# Mutating a minibinder against a hexosyltransferase

The target is a hexosyltransferase from Pentapetalae, possibly a single domain of it.

Target sequence: MLQKQLSTTHSSQQILDATSTNSSTEGNQRKKVFMVIGINTAFSSRKRRNSLRETWMPQGEKLEKLEKEKGIVIKFMIGHSSTPNSILDKEIDSEDAQYKDFFRLDHVEGYYNLSAKTKSFFSSAVAKWDAEFYVKIDDDVHVNLGDKAVWDANLKLS

Starting minibinder: DDLYIGKIFILKKKSPDKLVLKVLDKDGKLIWAKEVPLKDGKVKEEDLIYDPNDGSMPKVPKEYLN

Predicted structure:
């Protein structure tokens, strides 16, 4: 199991506008954060997502505090079904309305290799957040979100 | 799956116009690193190329290997 502990003094911007969409603020006004973590997930992986939410991934106010106080953004990353009006997409939308922990990619699930999805995450995340780190992991990686001083020291490696 | 040996992908800001893509394997070993241009707050997907079969091992400074 890979464990990393986070440490940083790069406190950063609020993420309040993530749901309000393109506020059309000036083009170089990306929200400043320390780190964006994208967790690769699939339509069928709800039980796995819930397992992460029950172990190391914060929920609700804890997730908001992590973002506000330590500049750490954590999102499940997933694209869209190739089928318009898919029930699969609607189920993700409903789950996202409850947990607010998804980052939807301009990527069609199921037809492309993981490299294309990873590229889509990085290009989209860089365009949305101004961060020191953008991290993509699979849903079988455990992240230790401990003291930010310890995390920075351990980010070099697992 | 078998097209990748990378497990964790990290894009780290190095300067206002440059990022470094780092790829770690399942044991946390750094197996790939490449500089990626950052321009006007954006990166191009074409610059985010990772090919574990390229035969070019990452030019990773020794201090990153410890």
């Amino acid at each position: 199991m890979l464990q990393k502990q986070l440490s940083t003094t790069h406190s950063s911007q609020q993420i309040l506008d993530a749901t309000s969409t393109n506020s059309s603020t000036e083009g170089n006004q990306r929200k400043k954060v320390f780190m964006v973590i994208g967790i690769n997930t699939a339509f069928s992986s709800r039980k796995r997502r819930n397992s992460l939410r029950e172990t190391w991934m914060p929920q609700g106010e804890k997730l908001e505090k992590l973002e506000k106080e330590k500049g750490i953004v954590i999102k499940f990353m997933i694209g869209h079904s190739s089928t318009p009006n898919s029930i699969l997409d609607k189920e993700i939308d409903s789950e996202d309305a409850q947990y607010k922990d998804f980052f939807r990619l301009d990527h069609v699930e199921g037809y492309y290799n993981l490299s294309a999805k990873t590229k889509s995450f990085f290009s989209s995340a860089v365009a949305k957040w101004d961060a020191e780190f953008y991290v993509k992991i699979d849903d079988d990686v455990h992240v230790n979100l401990g003291d930010k001083a310890v995390w920075d020291a351990n980010l070099k490696l697992s | 799956d078998d097209l990748y040996i990378g497990k964790i992908f990290i894009l780290k800001k190095k300067s206002p116009d440059k990022l470094v893509l780092k790829v770690l394997d399942k044991d946390g070993k750094l197996i790939w690193a490449k500089e990626v241009p950052l321009k006007d707050g954006k990166v191009k997907e074409e610059d985010l190329i990772y090919d574990p079969n390229d035969g070019s091992m990452p030019k990773v400074p020794k201090e990153y290997l410890n």

All structures and binding effects described here were predicted rather than measured, and they could be wrong.

## The paired strands and the neighboring helix

The first mutant, L11I/K42E, was predicted to bind about as well as the starting design, and neither mutation was kept. In the binder's first strand, Ile11 lay against target Phe122 and Tyr134 as leucine had, preserving the backbone hydrogen bond to Tyr134. An aliphatic side chain of equal size apparently served just as well. Binder loop position 42 only grazed target Val126 with either charge.

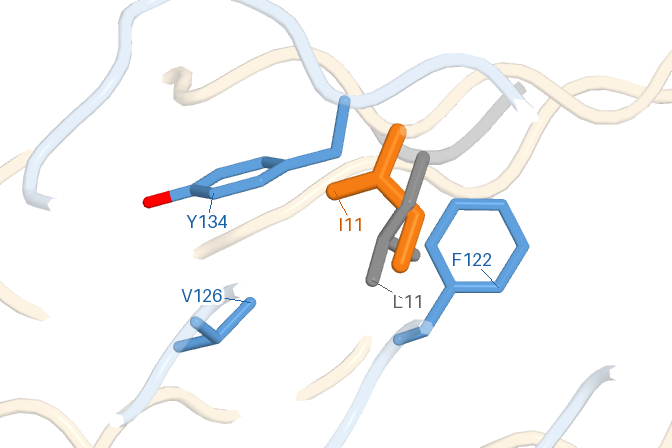
Binder mutation L11I beside target Phe122, Val126 and Tyr134, with the old side chain gray, the new one orange and the target's residues blue. The close-ups each come from a single predicted structure, whose polar contacts are dashed; the description keeps to bonds found in a majority of the models.

Swapped into the starting design, G41W severely impaired predicted binding. The backbone of binder Gly41, in a loop, had hydrogen-bonded to target Arg30. Tryptophan gave up that bond and settled against Phe122, Ser123 and Val126 on the target's helix. The binder shifted, and its Val43 lost contact with Ser123 and Val126. The large ring probably competed for surface that the binder already covered.

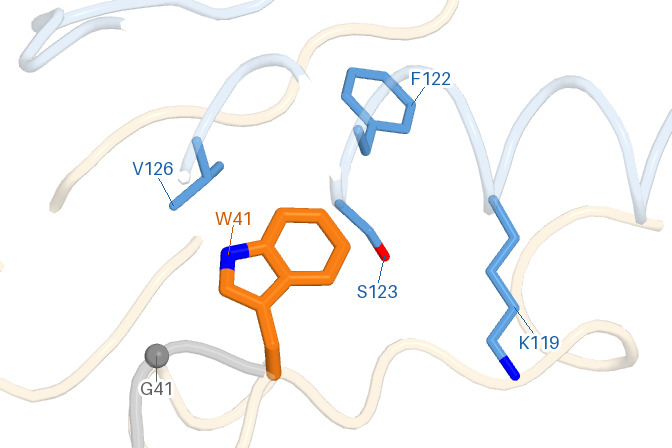
G41W with target Lys119, Phe122, Ser123 and Val126, the old binder overlaid on the new pose.

Carrying L11F, the modelled complex appeared far less stable than the starting one. No reliable placement emerged for the mutant, so its contacts could not be read. Since both leucine and isoleucine fitted against target Phe122 and Tyr134, a rigid aromatic ring may have been too bulky to let the two strands pair.

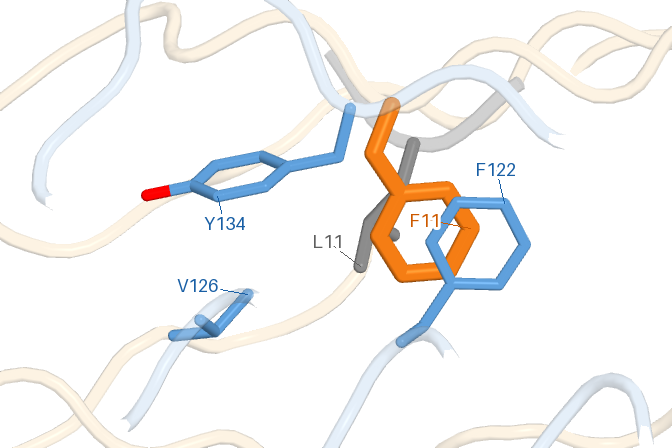
L11F near target Phe122, Val126 and Tyr134.

## The N-terminus and the edges of the interface

The predicted verdict on I5R was beneficial, and this mutant became the best design so far. Ile5, in the binder's N-terminal loop, had made no lasting contact, whereas arginine lightly touched target Leu114 and Asp138. Binder Asp1 also reached target Tyr112 and Asn113, although binder Lys7 lost its salt bridges to target Asp138 and Asp140. A positive side chain may have suited this acidic neighborhood better than a hydrophobic one, but so light a touch did not fully explain the gain.

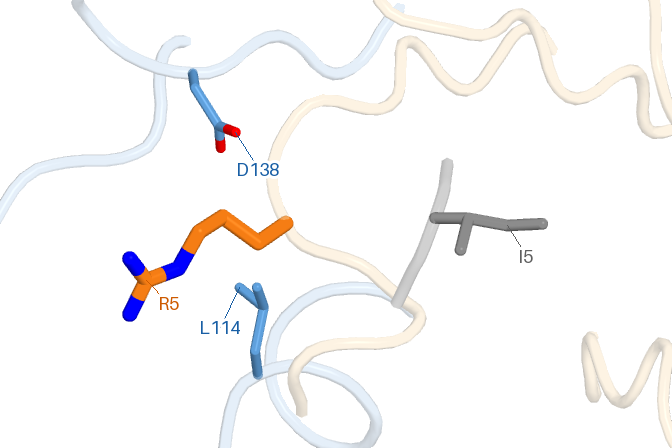
I5R with target Leu114 and Asp138, the old binder overlaid on the new pose.

Added to the best design so far, I49T left predicted binding essentially unchanged and was set aside. Binder Ile49, in a loop, had brushed target Lys119, and the threonine formed a hydrogen bond with it. Such bonds at a protein surface often yield little, because both partners must give up bonds to water.

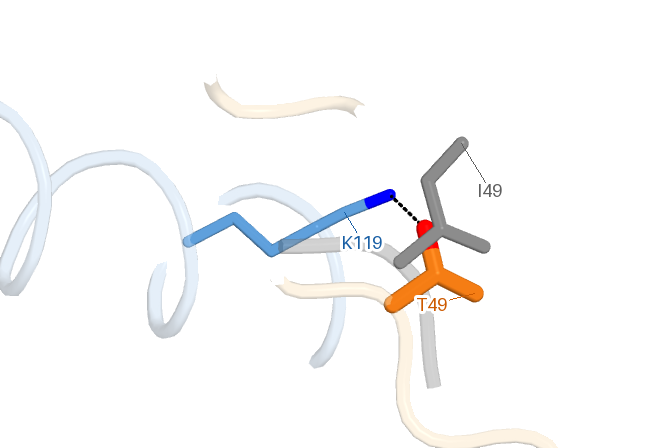
I49T beside target Lys119.

With P16D/I49T, the computed complex looked as stable as the best design so far, which stayed in place. Binder Thr49 again bonded to target Lys119, while loop position 16 stayed clear of the target as either proline or aspartate. Binder Asp1 let go of target Tyr112 and Asn113 at no evident cost, suggesting that these contacts were dispensable.

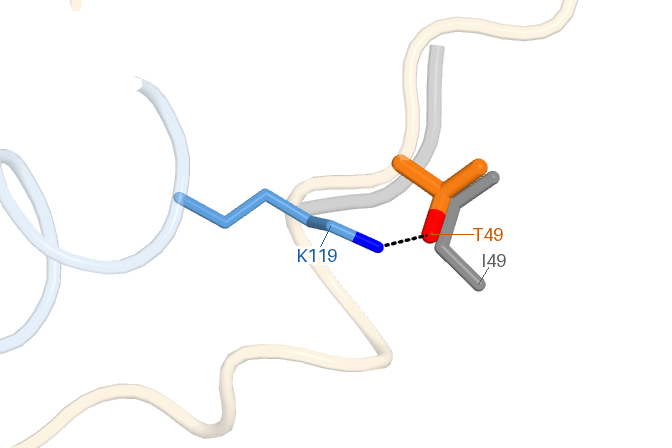
I49T, from the P16D/I49T mutant, beside target Lys119.

The K13Y/L48W mutant was judged strongly detrimental to predicted binding. In the first strand, binder Lys13 had formed salt bridges with target Asp130 and Glu132 and a backbone hydrogen bond with Glu132. Uncharged tyrosine kept none of these and only skimmed target Ala131 and Glu132. In its loop, binder Trp48 still met target Lys119, Phe122 and Ser123, as leucine had, but the binder as a whole moved. Either the lost anchor on the strand or the extra bulk against the helix could have been responsible.

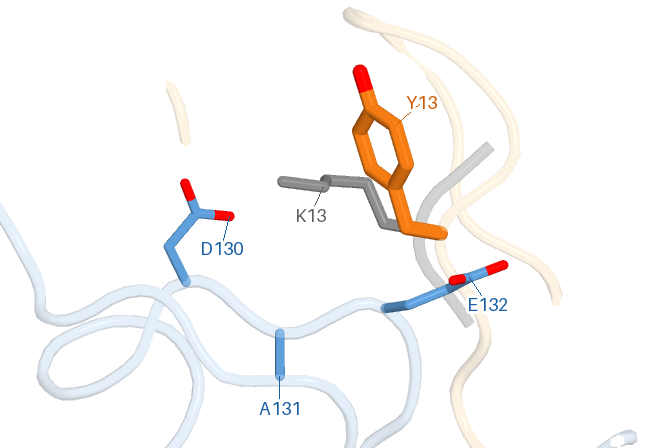
K13Y with target Asp130, Ala131 and Glu132.

Introducing L38Q did not alter predicted binding appreciably, and it was not retained. Binder Leu38, in a loop, had only glancing contact with target Val126. Glutamine kept that and also grazed target Arg30. The position seemed too peripheral for its polarity to matter.

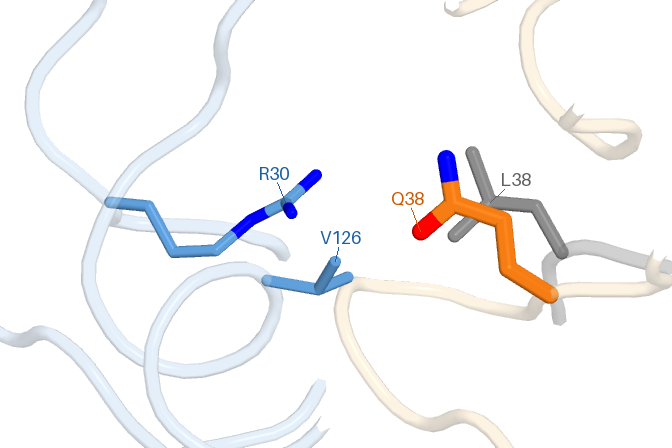
L38Q near target Arg30 and Val126.

Carrying Y4F, the modelled complex appeared as stable as the best design so far, so tyrosine stayed. Both rings at this position in the binder's N-terminal loop rested on Leu114, Ser115 and Thr118 of the target's helix. The ring evidently supplied the contact, with little help from the hydroxyl group.

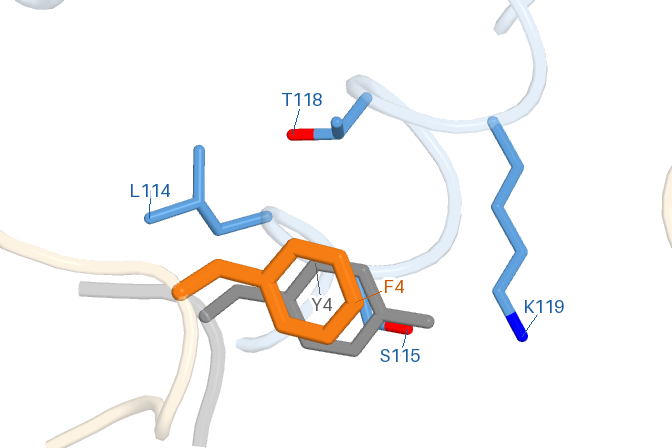
Y4F against target Leu114, Ser115, Thr118 and Lys119.

The Y4F/R5K mutant also proved inconsequential in the prediction and was not adopted. Binder Phe4 covered the same helical patch, and binder Lys5 touched target Leu114 and Asp138 as lightly as arginine had. This was consistent with position 5 benefiting from a long, positive side chain without needing arginine in particular.

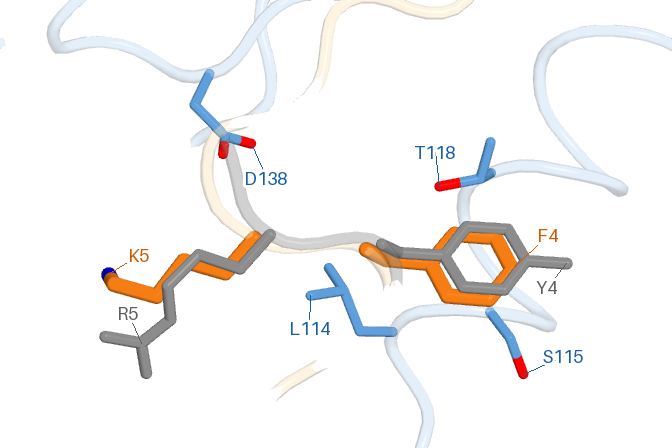
Y4F/R5K with target Leu114, Ser115, Thr118 and Asp138.

## The first strand and the surrounding loops

Swapped into the best design so far, I10L/G41R made no real difference to expected binding and was dropped. Binder position 10 exchanged its contact with Val135 for one with Phe133, both hydrophobic residues of the target's strand. Binder Arg41 leaned on target Arg30 and hydrogen-bonded to the backbone of target Asn28. Glycine was therefore not essential here. Unlike tryptophan, the flexible arginine found room away from the helix, which may be why it was tolerated.

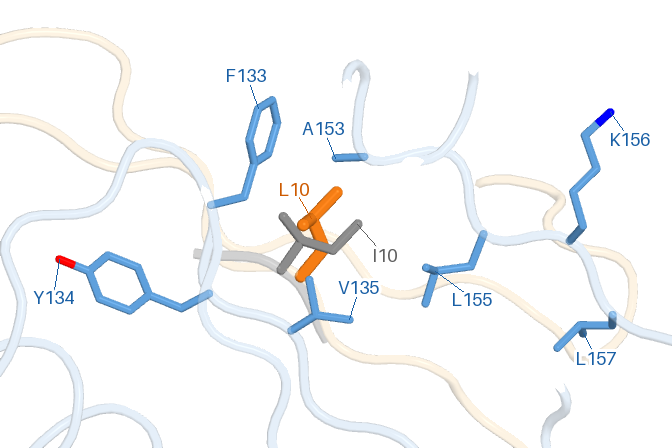
I10L among target residues including Phe133, Tyr134 and Val135.

With L21V/E45D, the complex was predicted to be less stable than the best design so far. Both mutations shortened a side chain. Leu21, in the binder's second strand, had reached target Phe122, and valine fell short. Binder Glu45, in a loop, had lain along target Lys119, whereas aspartate hydrogen-bonded to target Ser123, with which binder Val43 lost contact. Thinner coverage of the helix was a plausible cause, though neither mutation was tested alone.

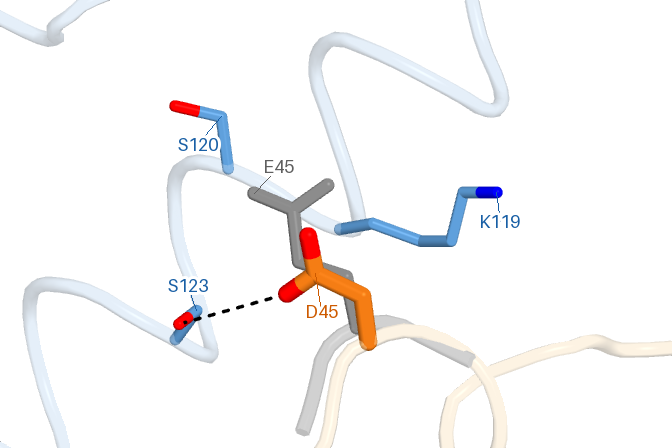
E45D near target Lys119, Ser120 and Ser123.

The E35I/I49T mutant came out as beneficial for predicted binding and became the best design so far, with I5R retained. Position 35, in the binder's third strand, made no persistent target contact before or after, and Thr49 bonded to target Lys119 again. Elsewhere, binder Ile8 gained contact with target Leu157, and binder Leu19 with target Tyr134. Because I49T alone had been neutral, the gain pointed to E35I, by itself or in combination. Isoleucine favors strands and may have steadied the binder's sheet, but the contacts did not establish that.

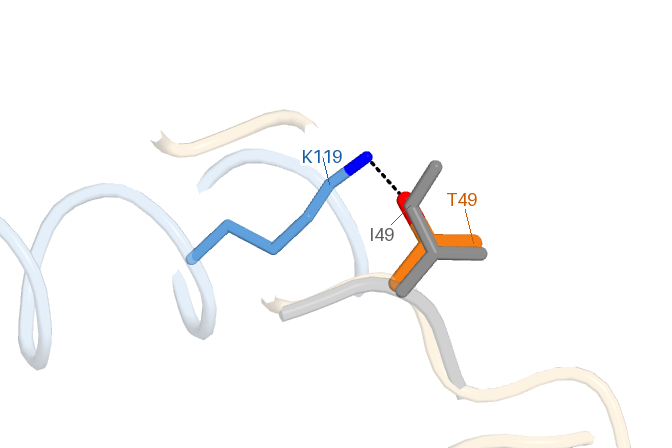
I49T, from the E35I/I49T mutant, beside target Lys119.

Introduced into this new design, I10M/E45H left computed binding about the same and was not carried forward. Binder Met10 spanned target Phe133 and Val135, where isoleucine had met only Val135. Binder His45 stayed against target Lys119 but lost the contact glutamate had with Ser123, so a negative charge seemed unnecessary there. Binder Lys13 also lost its salt bridge to target Glu132 without an evident penalty.

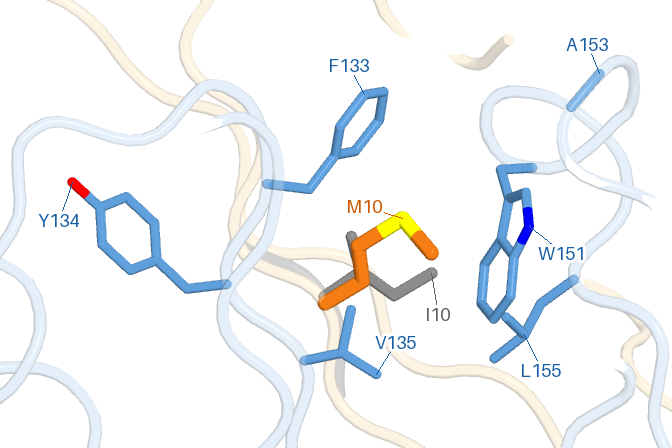
I10M among target residues including Phe133, Tyr134 and Val135.

Carrying L3A/L38V, the modelled complex appeared as stable as the best design so far, and both leucines stayed. Binder position 3, near the N-terminus, held no regular target contact in either form, and Val38 merely gave up a faint touch on target Val126. These side chains probably contributed too little for trimming them to matter.

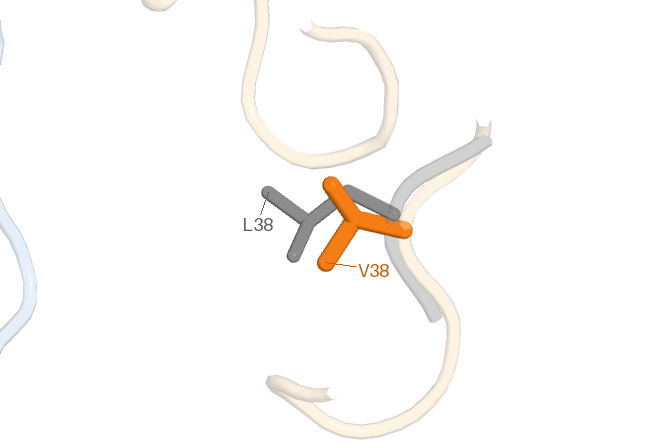
L38V with the old binder overlaid on the new pose, and no target residue near enough to draw.

## The site between target Thr118, Phe122 and Lys136

The predicted verdict on F9R was detrimental. From the binder's first strand, Phe9 had bridged Thr118 and Phe122 on the target's helix and Lys136 on its strand. Arginine preserved the backbone hydrogen bond to Lys136, but its side chain held on only to Phe122. A slender, charged group probably filled the site poorly, and the nearby target lysine may have repelled it.

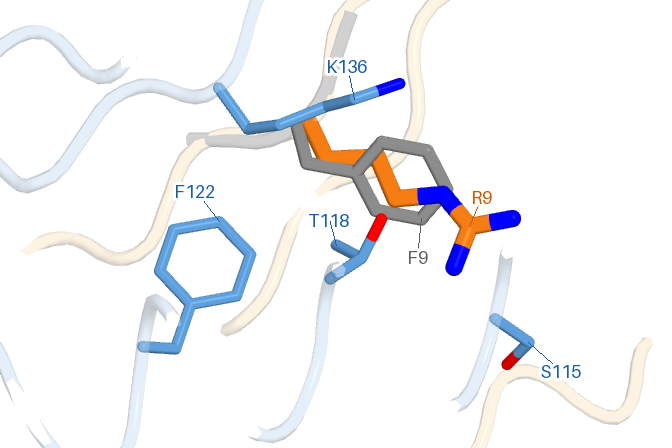
F9R with target Ser115, Thr118, Phe122 and Lys136.

Swapped into the best design so far, F9Q impaired predicted binding as well. Binder Gln9 kept the backbone bond and the contact with target Phe122 but, like arginine, no longer lay against target Thr118 or Lys136. Since glutamine is neutral, the shared problem was more likely the missing hydrophobic ring than the charge.

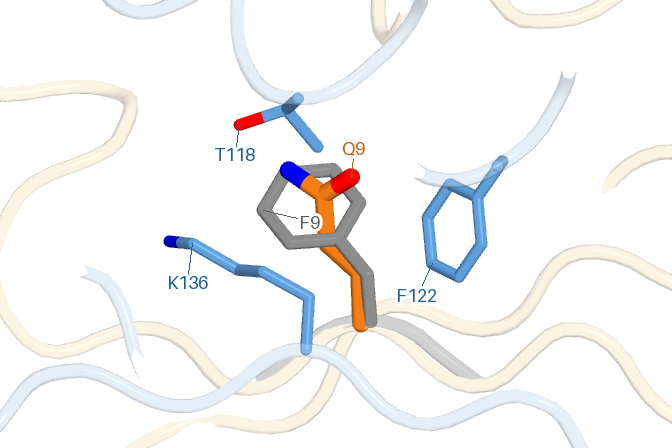
F9Q with target Thr118, Phe122 and Lys136.

With F9W/L19M, the computed complex looked less stable than the best design so far. Binder Trp9 retained the target contacts of phenylalanine, and Met19, in the second strand, met target Tyr134 as leucine had. However, binder Val43 and Leu48 came away from target Ser123, and the salt bridge from binder Lys13 to target Glu132 disappeared. The larger ring may have nudged the binder off the helix, although a part for L19M could not be excluded.

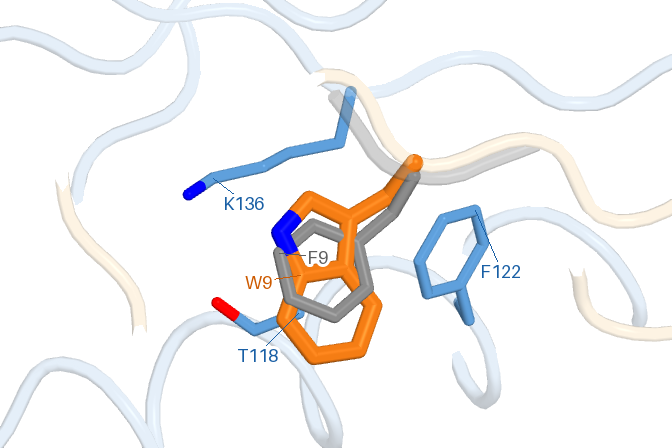
F9W with target Thr118, Phe122 and Lys136.

## What the target's strand and helix ask of a binder

The best design overall carried I5R/E35I/I49T. It was predicted to bind far better than the starting design, and its interface was modelled with confidence.

Final sequence: DDLYRGKIFILKKKSPDKLVLKVLDKDGKLIWAKIVPLKDGKVKEEDLTYDPNDGSMPKVPKEYLN

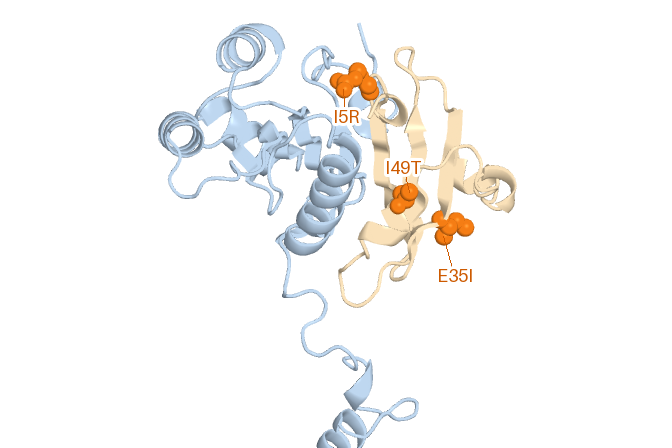
The whole final complex, with the target pale blue, the binder pale orange and the side chains that differ from the start shown as orange spheres.

The predictions favored a binder strand paired with the target's, with backbone hydrogen bonds from binder positions 9, 11 and 13 to target Lys136, Tyr134 and Glu132. Along that strand, they favored phenylalanine at 9, leucine or isoleucine at 11, and lysine at 13 facing target Asp130 and Glu132, though that lysine was only replaced alongside another mutation. Position 10 accepted isoleucine, leucine or methionine, and binder Ile8 added hydrophobic contact with target Ile137 and Leu157.

The target's helix was covered by an aromatic ring at binder position 4 and by binder Leu21, Val43, Glu45 and Leu48, with target Phe122 at the center of the interface. At the margins, the predictions favored arginine or lysine at binder position 5, near target Asp138. They also favored Ile35, away from the interface, in combination with Thr49. Binder positions 3, 16, 38 and 42 tolerated the replacements tried.

The changes to avoid, by these predictions, were polar side chains at binder position 9, phenylalanine at 11 and tryptophan at 41, along with the pairs K13Y/L48W, L21V/E45D and F9W/L19M. Every mutant that put a larger aromatic ring against target Phe122 lost predicted affinity, which suggested that this surface rewards a close fit more than added bulk.